# Nanobody substitutions against RNA polymerase sigma-70 factor

Target, bacterial RNA polymerase sigma-70 factor: MNKQITFIDIVKRHRGILYKVITMYCTNDDDKKDLEQEILIQIWKSLSSYNDSYAITTWLYRISMNVAISHYRKTFKKKVTLYD

Starting nanobody binder, numbered sequentially rather than by an antibody scheme: QVQLVESGGGLVQAGGSLRLACIASGRIFGRDAMAWFRQAPGKEREFVAAITSRGGSRYYGESVKGRFTISRDNAKNTVYLQMNRLKPEDTAVYFCAAFLRLLGTDSQISPEVFWGQGTQVTVSS

Structure prediction before any mutation:
Amino acid sequence: MNKQITFIDIVKRHRGILYKVITMYCTNDDDKKDLEQEILIQIWKSLSSYNDSYAITTWLYRISMNVAISHYRKTFKKKVTLYD
Amino acid sequence: QVQLVESGGGLVQAGGSLRLACIASGRIFGRDAMAWFRQAPGKEREFVAAITSRGGSRYYGESVKGRFTISRDNAKNTVYLQMNRLKPEDTAVYFCAAFLRLLGTDSQISPEVFWGQGTQVTVSS
């Protein structure tokens, strides 16, 4: 099976989850585009290691949240460093 | 309507370097994430590297981290892969890919990933 087709189908079918996570952590349109791309890249990178023992929605949520939290901490850390 | 053309592949001795380029023909690659994948004979395509449209974030597969660098020149619609300290295990066909934005609400625009034809990289012992 072509991984390109599987990736596109998964993202299309579940894009509500991805969008919700993005809007939870970003308000700026440029940051949303950056986070969107980071999440999509990480999903695609991780697809070959997807384990059927998890529901696909749980797996997508975990990836999306991990990327979003990491993105938020990086941005927040820069602001805190300037403060310190 | 969108075409990706890879170049820069070839035969190189282990420890050597190559620089791959991927030129996009089309109007919209300043807005897309770009990636490199590779496929060795008898194996599935493996993620190598990716870069966001603004170049702010770069991602690498574990087997190439520290040796490969992805970059892009949006004015030239080109993404590069600098490959240093090459190993025989890096031998593969290297494919460029473009991620069209997948989270839009416009029903007329289908989410797509575009692939190039690939360029062969062969690393000899």

All structures and outcomes here are computed predictions, not experimental measurements.

1. The binder's Phe99, in CDR3, rests against target Ile41 and Trp44. Would you keep F99L, cut it, or be indifferent? Keep it; predicted binding improves, and this variant becomes the current lead. Leu99 meets target Phe7 and Leu40 instead, so a branched aliphatic side chain may fit this hydrophobic patch better than a flat ring.

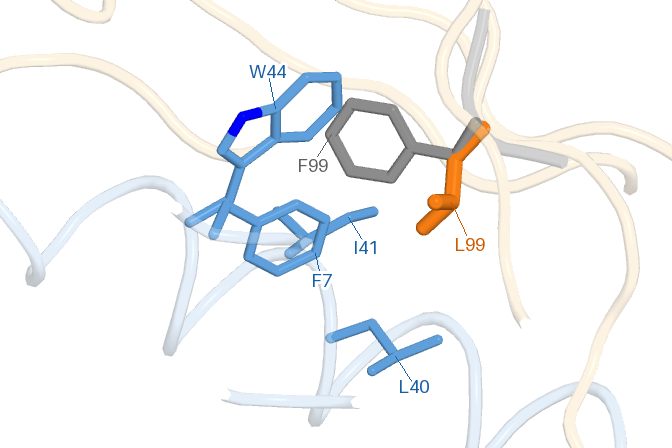
F99L near target Phe7, Leu40, Ile41 and Trp44, with the old side chain gray, the new one orange and target residues blue. Throughout, dashed lines are the polar contacts of just the one model drawn; the text counts only contacts that most of the models share.

2. Binder Ala50, in CDR2, touches target Ile41, while Leu102, in CDR3, lies against target Lys33, Glu36 and Gln37. Which direction does binding move with A50R+L102I? Sharply downward in the prediction, so the lead stands. No reliable bound structure emerges. A long, charged arginine may not fit where alanine meets Ile41, although the isoleucine could also contribute.

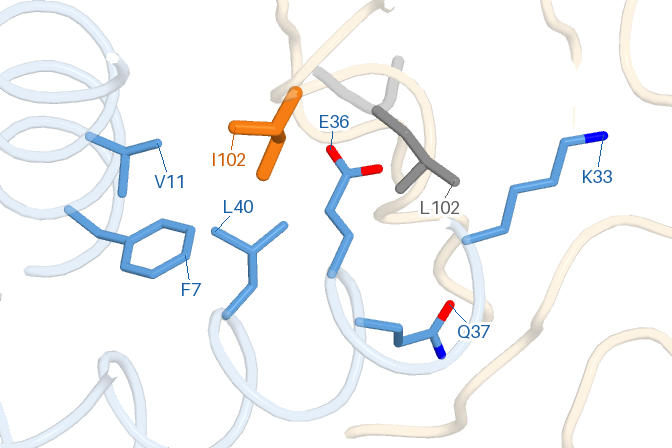
L102I with target Phe7, Val11, Lys33, Glu36, Gln37 and Leu40.

3. Binder Ser107, in CDR3, makes a backbone hydrogen bond with target Arg15. Should you expect S107A to boost binding? No, expect essentially no change, and the lead stays. Ala107 makes the same backbone bond, which suggests that the serine hydroxyl is dispensable.

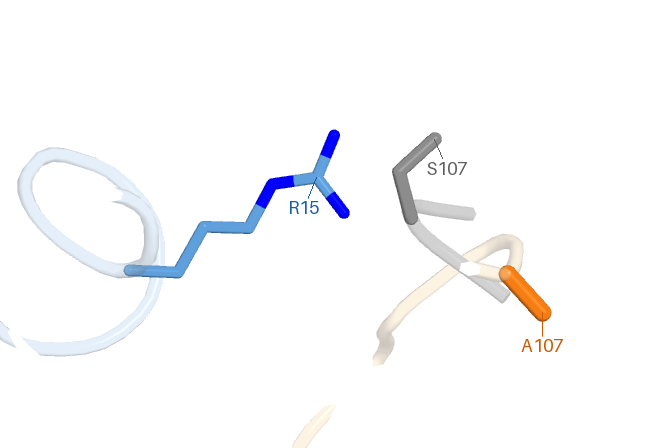
S107A beside target Arg15.

4. Binder Tyr59, in CDR2, leans on target Glu38 and Ile41, and Pro111, in CDR3, on target Ile8 and Val11. If the current lead acquires Y59R+P111L, which way would binding move? Upward, the model predicts, and both substitutions are carried forward. Arg59 lies along target Ile41 and Lys45 and hydrogen bonds to Gln42, while Leu111 meets target Val11 and Leu40. Arginine's long stem and polar tip plausibly suit this mixed surface, and leucine the nonpolar one, but their shares of the gain are unknown.

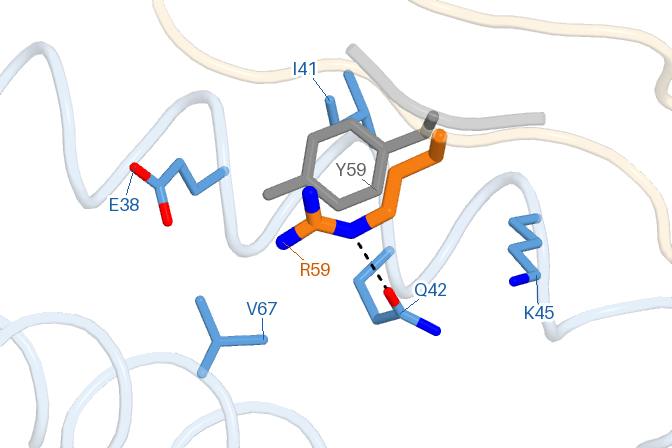
Y59R with target Glu38, Ile41, Gln42, Lys45 and Val67.

5. Binder Ala50 sits against target Ile41, and Ile109, in CDR3, only grazes target Arg15. What is your call on A50P+I109V: keep, cut or indifferent? Cut; predicted binding worsens. Pro50 still touches Ile41, Val109 has no lasting target contact, and binder Arg58 comes near the like-charged target Lys74. Proline may strain the strand leading into CDR2, though the two substitutions cannot be separated.

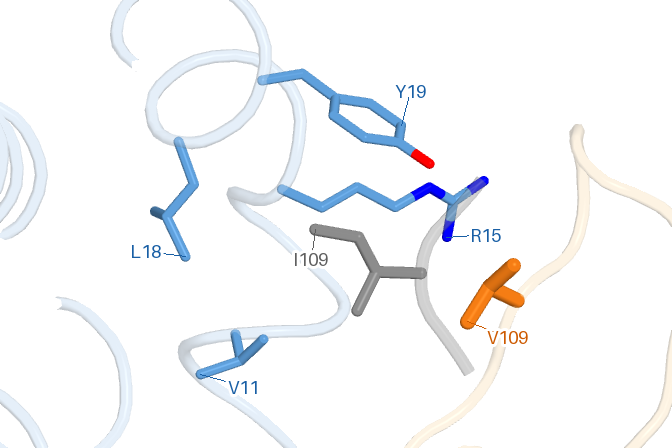
I109V with target Val11, Arg15, Leu18 and Tyr19.

6. Binder Arg59 contacts target Ile41, Gln42 and Lys45, and Leu99 nestles against target Phe7, Leu40 and Trp44. Where does binding go with R59Y+L99F? Far downward in the model, so the lead is unchanged. Tyr59 hydrogen bonds to target Glu38 but not Gln42, and Phe99 trades target Phe7 for Ile41. Of the earlier substitutions only P111L remains, so Leu111 apparently cannot sustain the gains alone.

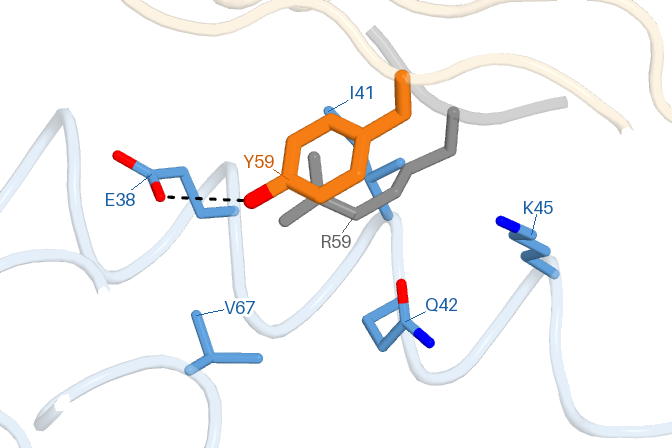
R59Y with target Glu38, Ile41, Gln42, Lys45 and Val67.

7. Binder Asp32, in CDR1, brushes target Gln37, and Gly56, in CDR2, has no regular partner on the target. Should you expect D32L+G56R to strengthen binding? Yes, a boost is predicted, and this variant becomes the current lead. Leu32 still only brushes Gln37, whereas Arg56 forms a salt bridge with target Asp34. Both substitutions make the binder less negative near an acidic stretch of helix, which may help, though neither is tested alone.

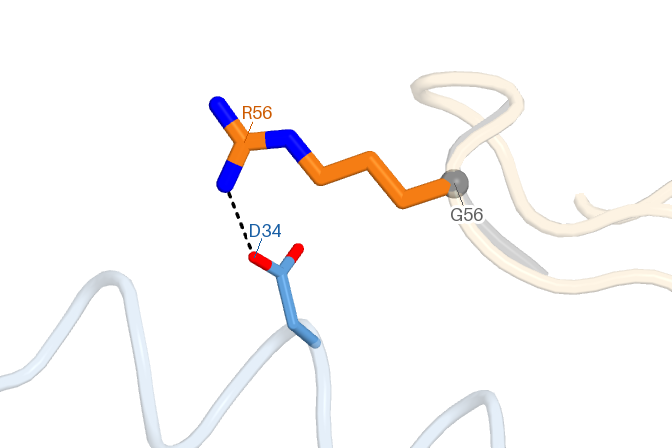
G56R beside target Asp34.

8. In the current lead, binder Arg59 forms a salt bridge with target Glu38, touches Ile41 and hydrogen bonds to Gln42. Binder Asp106, in CDR3, skims target Tyr19. Were the lead to acquire R59H+D106Y, which way would binding move? Downward, by prediction, so neither is kept. His59 retains only Ile41, and Tyr106 makes glancing contact with target Arg15 and Tyr19. Histidine, shorter and mostly neutral, probably cannot replace arginine's polar reach, although Tyr106 may share the cost.

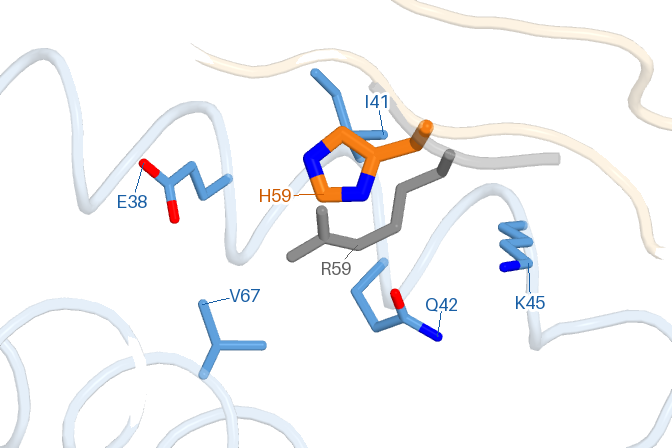
R59H with target Glu38, Ile41, Gln42, Lys45 and Val67.

9. Binder Arg56 pairs with target Asp34, and Val113, in CDR3, fits against target Gln4, Ile8 and Trp44. Is R56K+V113H one to keep, cut or shrug at? Cut it; modelled binding weakens. Lys56 keeps the charge but hardly reaches Asp34, and His113 holds only Ile8. Either the lost salt bridge or a polar ring in a largely hydrophobic site could be responsible.

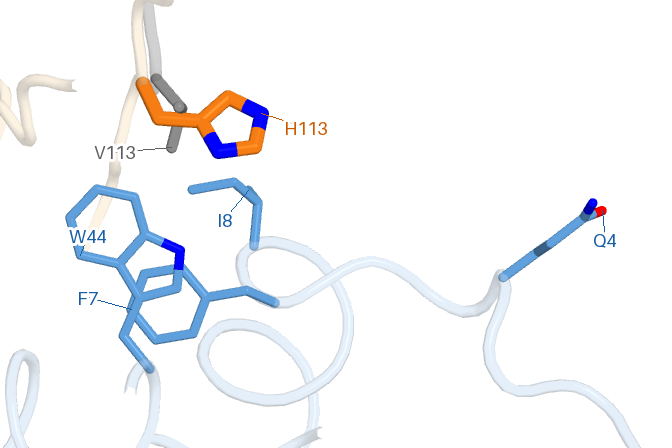
V113H with target Gln4, Phe7, Ile8 and Trp44.

10. Binder Asp106 makes only faint contact with target Tyr19. Which direction does binding take with D106Q? Neither; the prediction stays about flat and the lead remains. Gln106 finds no stable partner, as expected of a peripheral position. The salt bridge from binder Arg59 to target Glu38 also disappears, so it may not be essential.

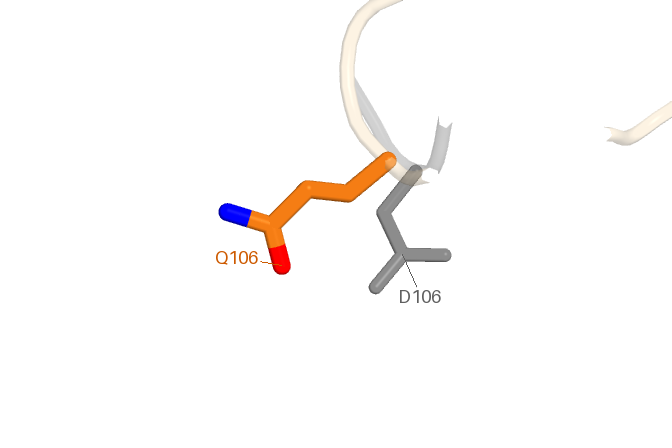
D106Q, with no target residue close enough to be drawn.

11. Binder Ala33, in CDR1, lightly touches target Gln37 and Ile41, while Ser53, in CDR2, hydrogen bonds to Gln37 through backbone and side chain. Should you expect a boost from A33R+S53K? No, a steep decline is predicted, and the variant is dropped. The model finds no dependable binding arrangement. Two long side chains probably crowd a spot where small residues let the loops approach the helix.

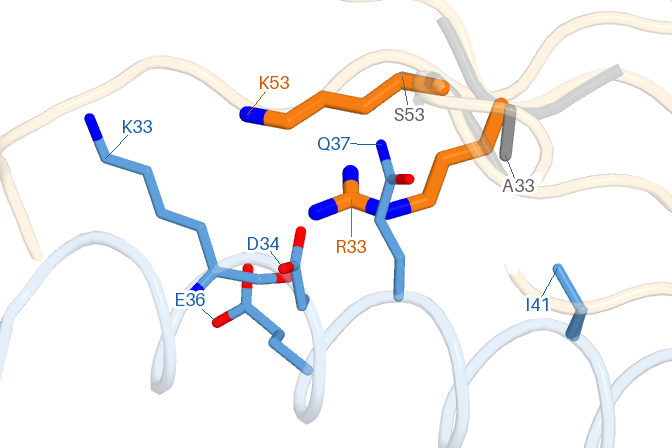
A33R+S53K laid onto the earlier design's pose, with target Lys33, Asp34, Glu36, Gln37 and Ile41.

12. Binder Ser107 now rests on target Tyr19. Suppose the current lead acquires S107H: where would binding move? Probably nowhere; it is predicted to stay level, and serine remains. His107 also rests on Tyr19. Since alanine is neutral here too, this position seems tolerant of side-chain size.

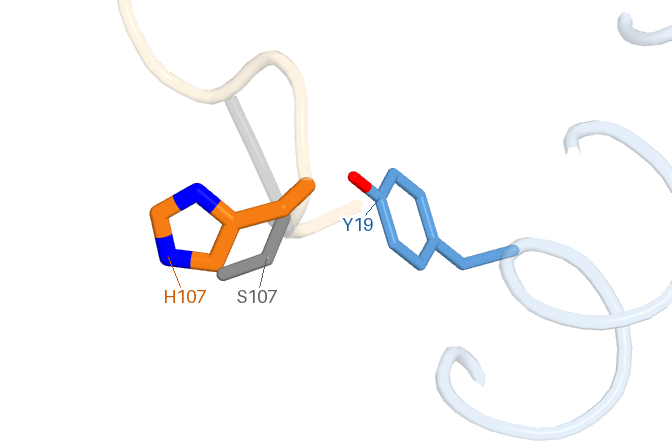
S107H beside target Tyr19.

13. Binder Ala33 lies just within reach of target Gln37 and Ile41, and Ala97, at the base of CDR3, sits against target Trp44. Would you keep A33E+A97G, cut it, or be indifferent? Cut it; predicted binding is much worse. Glu33 presses on Gln37 and Ile41, Gly97 scarcely reaches Trp44, and binder Arg31 loses its backbone bond to target Gln37. A charge beside isoleucine and a missing methyl beside tryptophan are both plausible costs.

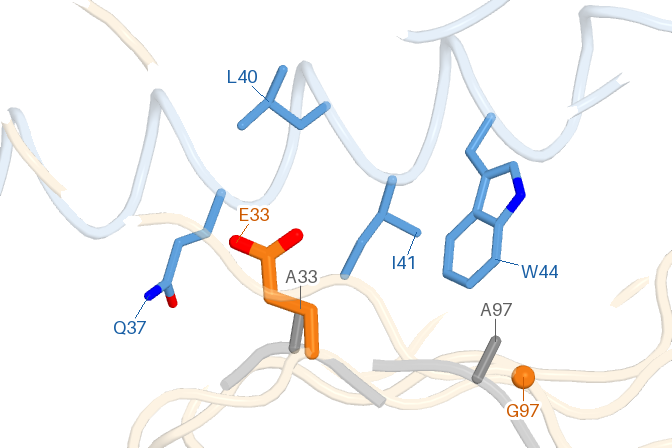
A33E+A97G with target Gln37, Leu40, Ile41 and Trp44.

14. Binder Arg54, in CDR2, forms salt bridges with target Asp30 and Asp34. Which way does binding move with R54M? Hardly at all in the prediction, and the lead stays. Met54 has no persistent target contact. The lost bridges may be worth little because water competes for exposed charges, or because binder Arg56 also serves Asp34.

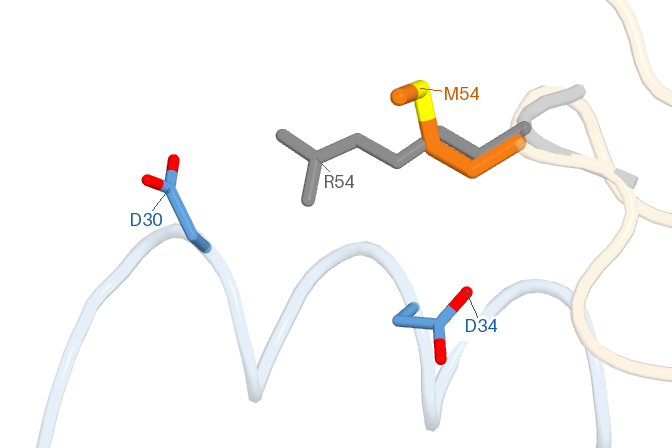
R54M with target Asp30 and Asp34.

15. Binder Ile109 now lies against target Val11, Arg15, Leu18 and Glu36, and Val113 against target Gln4, Ile8 and Trp44. Should you expect I109T+V113T to improve binding? No, expect about the same, so the lead holds. Thr113 meets target Phe7, Ile8 and Trp44, perhaps because it shares valine's branched shape. Thr109 loses steady contact with the target, and the contacts do not explain why that costs so little.

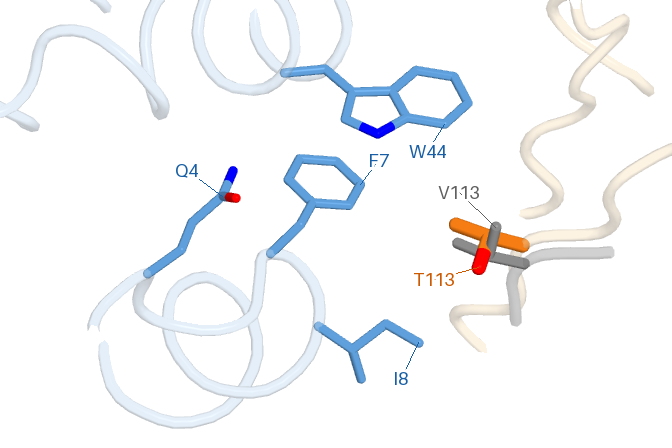
V113T with target Gln4, Phe7, Ile8 and Trp44.

16. Binder Arg101, in CDR3, forms a salt bridge with target Glu36, and Asp106 grazes target Tyr19. If the current lead takes on R101N+D106I, which way would binding move? Most likely nowhere; the prediction is about even, and neither is adopted. Asn101 hydrogen bonds to target Glu36 and Gln37 and touches Leu40. Ile106 makes a backbone bond with target Arg15 and meets Gly16. These new contacts may simply offset those lost.

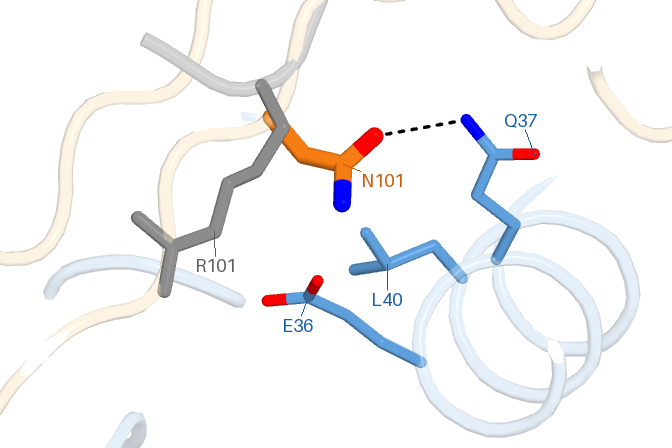
R101N with target Glu36, Gln37 and Leu40.

17. Binder Thr52, in CDR2, touches target Gln37, and Val113 sits among target Gln4, Ile8 and Trp44. What is your call on T52E+V113L: keep, cut or indifferent? Cut; computed binding declines. Glu52 still touches Gln37, Leu113 keeps Ile8 and Trp44 but not Gln4, and binder Arg31 loses its backbone bond to Gln37. Glutamate may be unwelcome near target Asp34 and Glu38, or leucine may be too bulky.

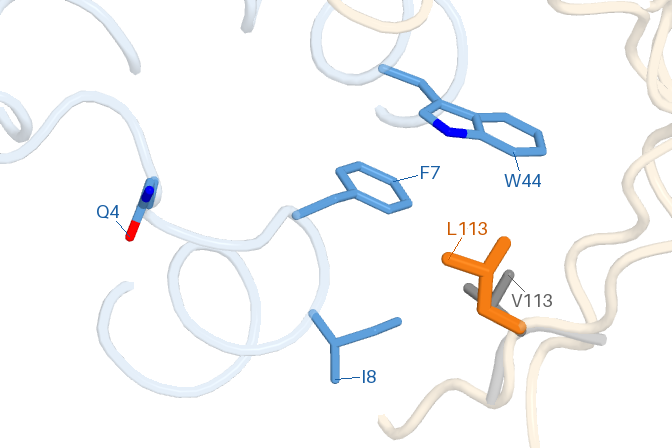
V113L with target Gln4, Phe7, Ile8 and Trp44.

18. Binder Ala50 rests on target Ile41. Which direction does binding move with A50G? It is predicted to stay about flat, so the lead keeps alanine. Gly50 makes only slight contact with Ile41, but binder Ala33 and Phe47 now pack against that residue and may compensate. Alongside the arginine and proline variants, this suggests that position 50 accepts a smaller residue more readily than a larger one.

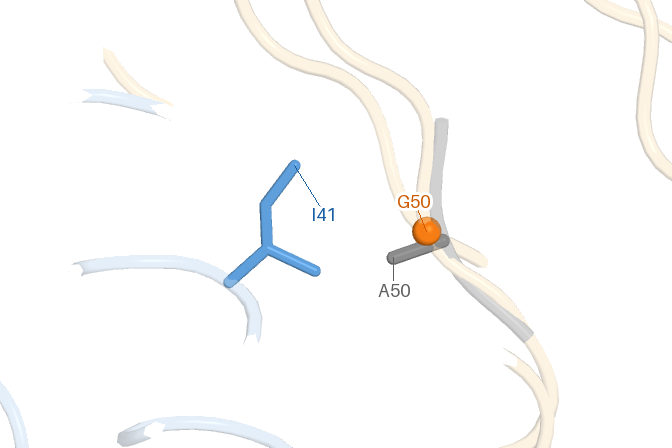
A50G beside target Ile41.

The best design overall is variant 7, which carries D32L+G56R+Y59R+F99L+P111L and is predicted to bind far better than the start, with a confidently modelled interface.

Its sequence is: QVQLVESGGGLVQAGGSLRLACIASGRIFGRLAMAWFRQAPGKEREFVAAITSRGRSRRYGESVKGRFTISRDNAKNTVYLQMNRLKPEDTAVYFCAALLRLLGTDSQISLEVFWGQGTQVTVSS

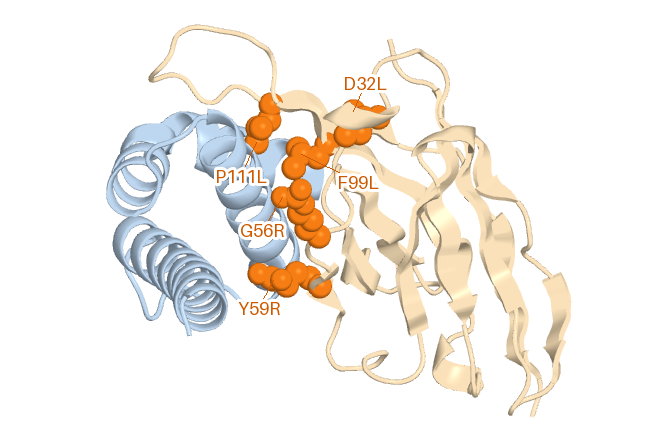
The whole final complex, with the target pale blue, the binder pale orange and side chains that differ from the start as orange spheres.

The predictions favor a binder that covers the target's hydrophobic helical face at Phe7, Ile8, Val11, Leu40, Ile41 and Trp44. They favor leucine at binder position 99, the only gain traced to a single substitution, alongside Leu111 and a compact, branched residue at 113. Binder Ala97 and framework Phe37 and Trp115 complete the packing around target Trp44.

Along the polar side, the favored design offers binder Arg56 to target Asp34 and binder Arg59 to target Glu38 and Gln42, with binder Ser53 and the Arg31 backbone hydrogen bonding to target Gln37. Binder positions 54, 106 and 107 appear more forgiving, as do 101 and 109 in the pairs tested.

The predictions disfavor large or charged residues at binder positions 33, 50, 52 and 53, close to target Gln37 and Ile41. They also weigh against proline at 50, glycine at 97, rings at 59 and 99, and bulkier residues at 113. Most of these cautions come from paired substitutions, so the individual culprits remain uncertain.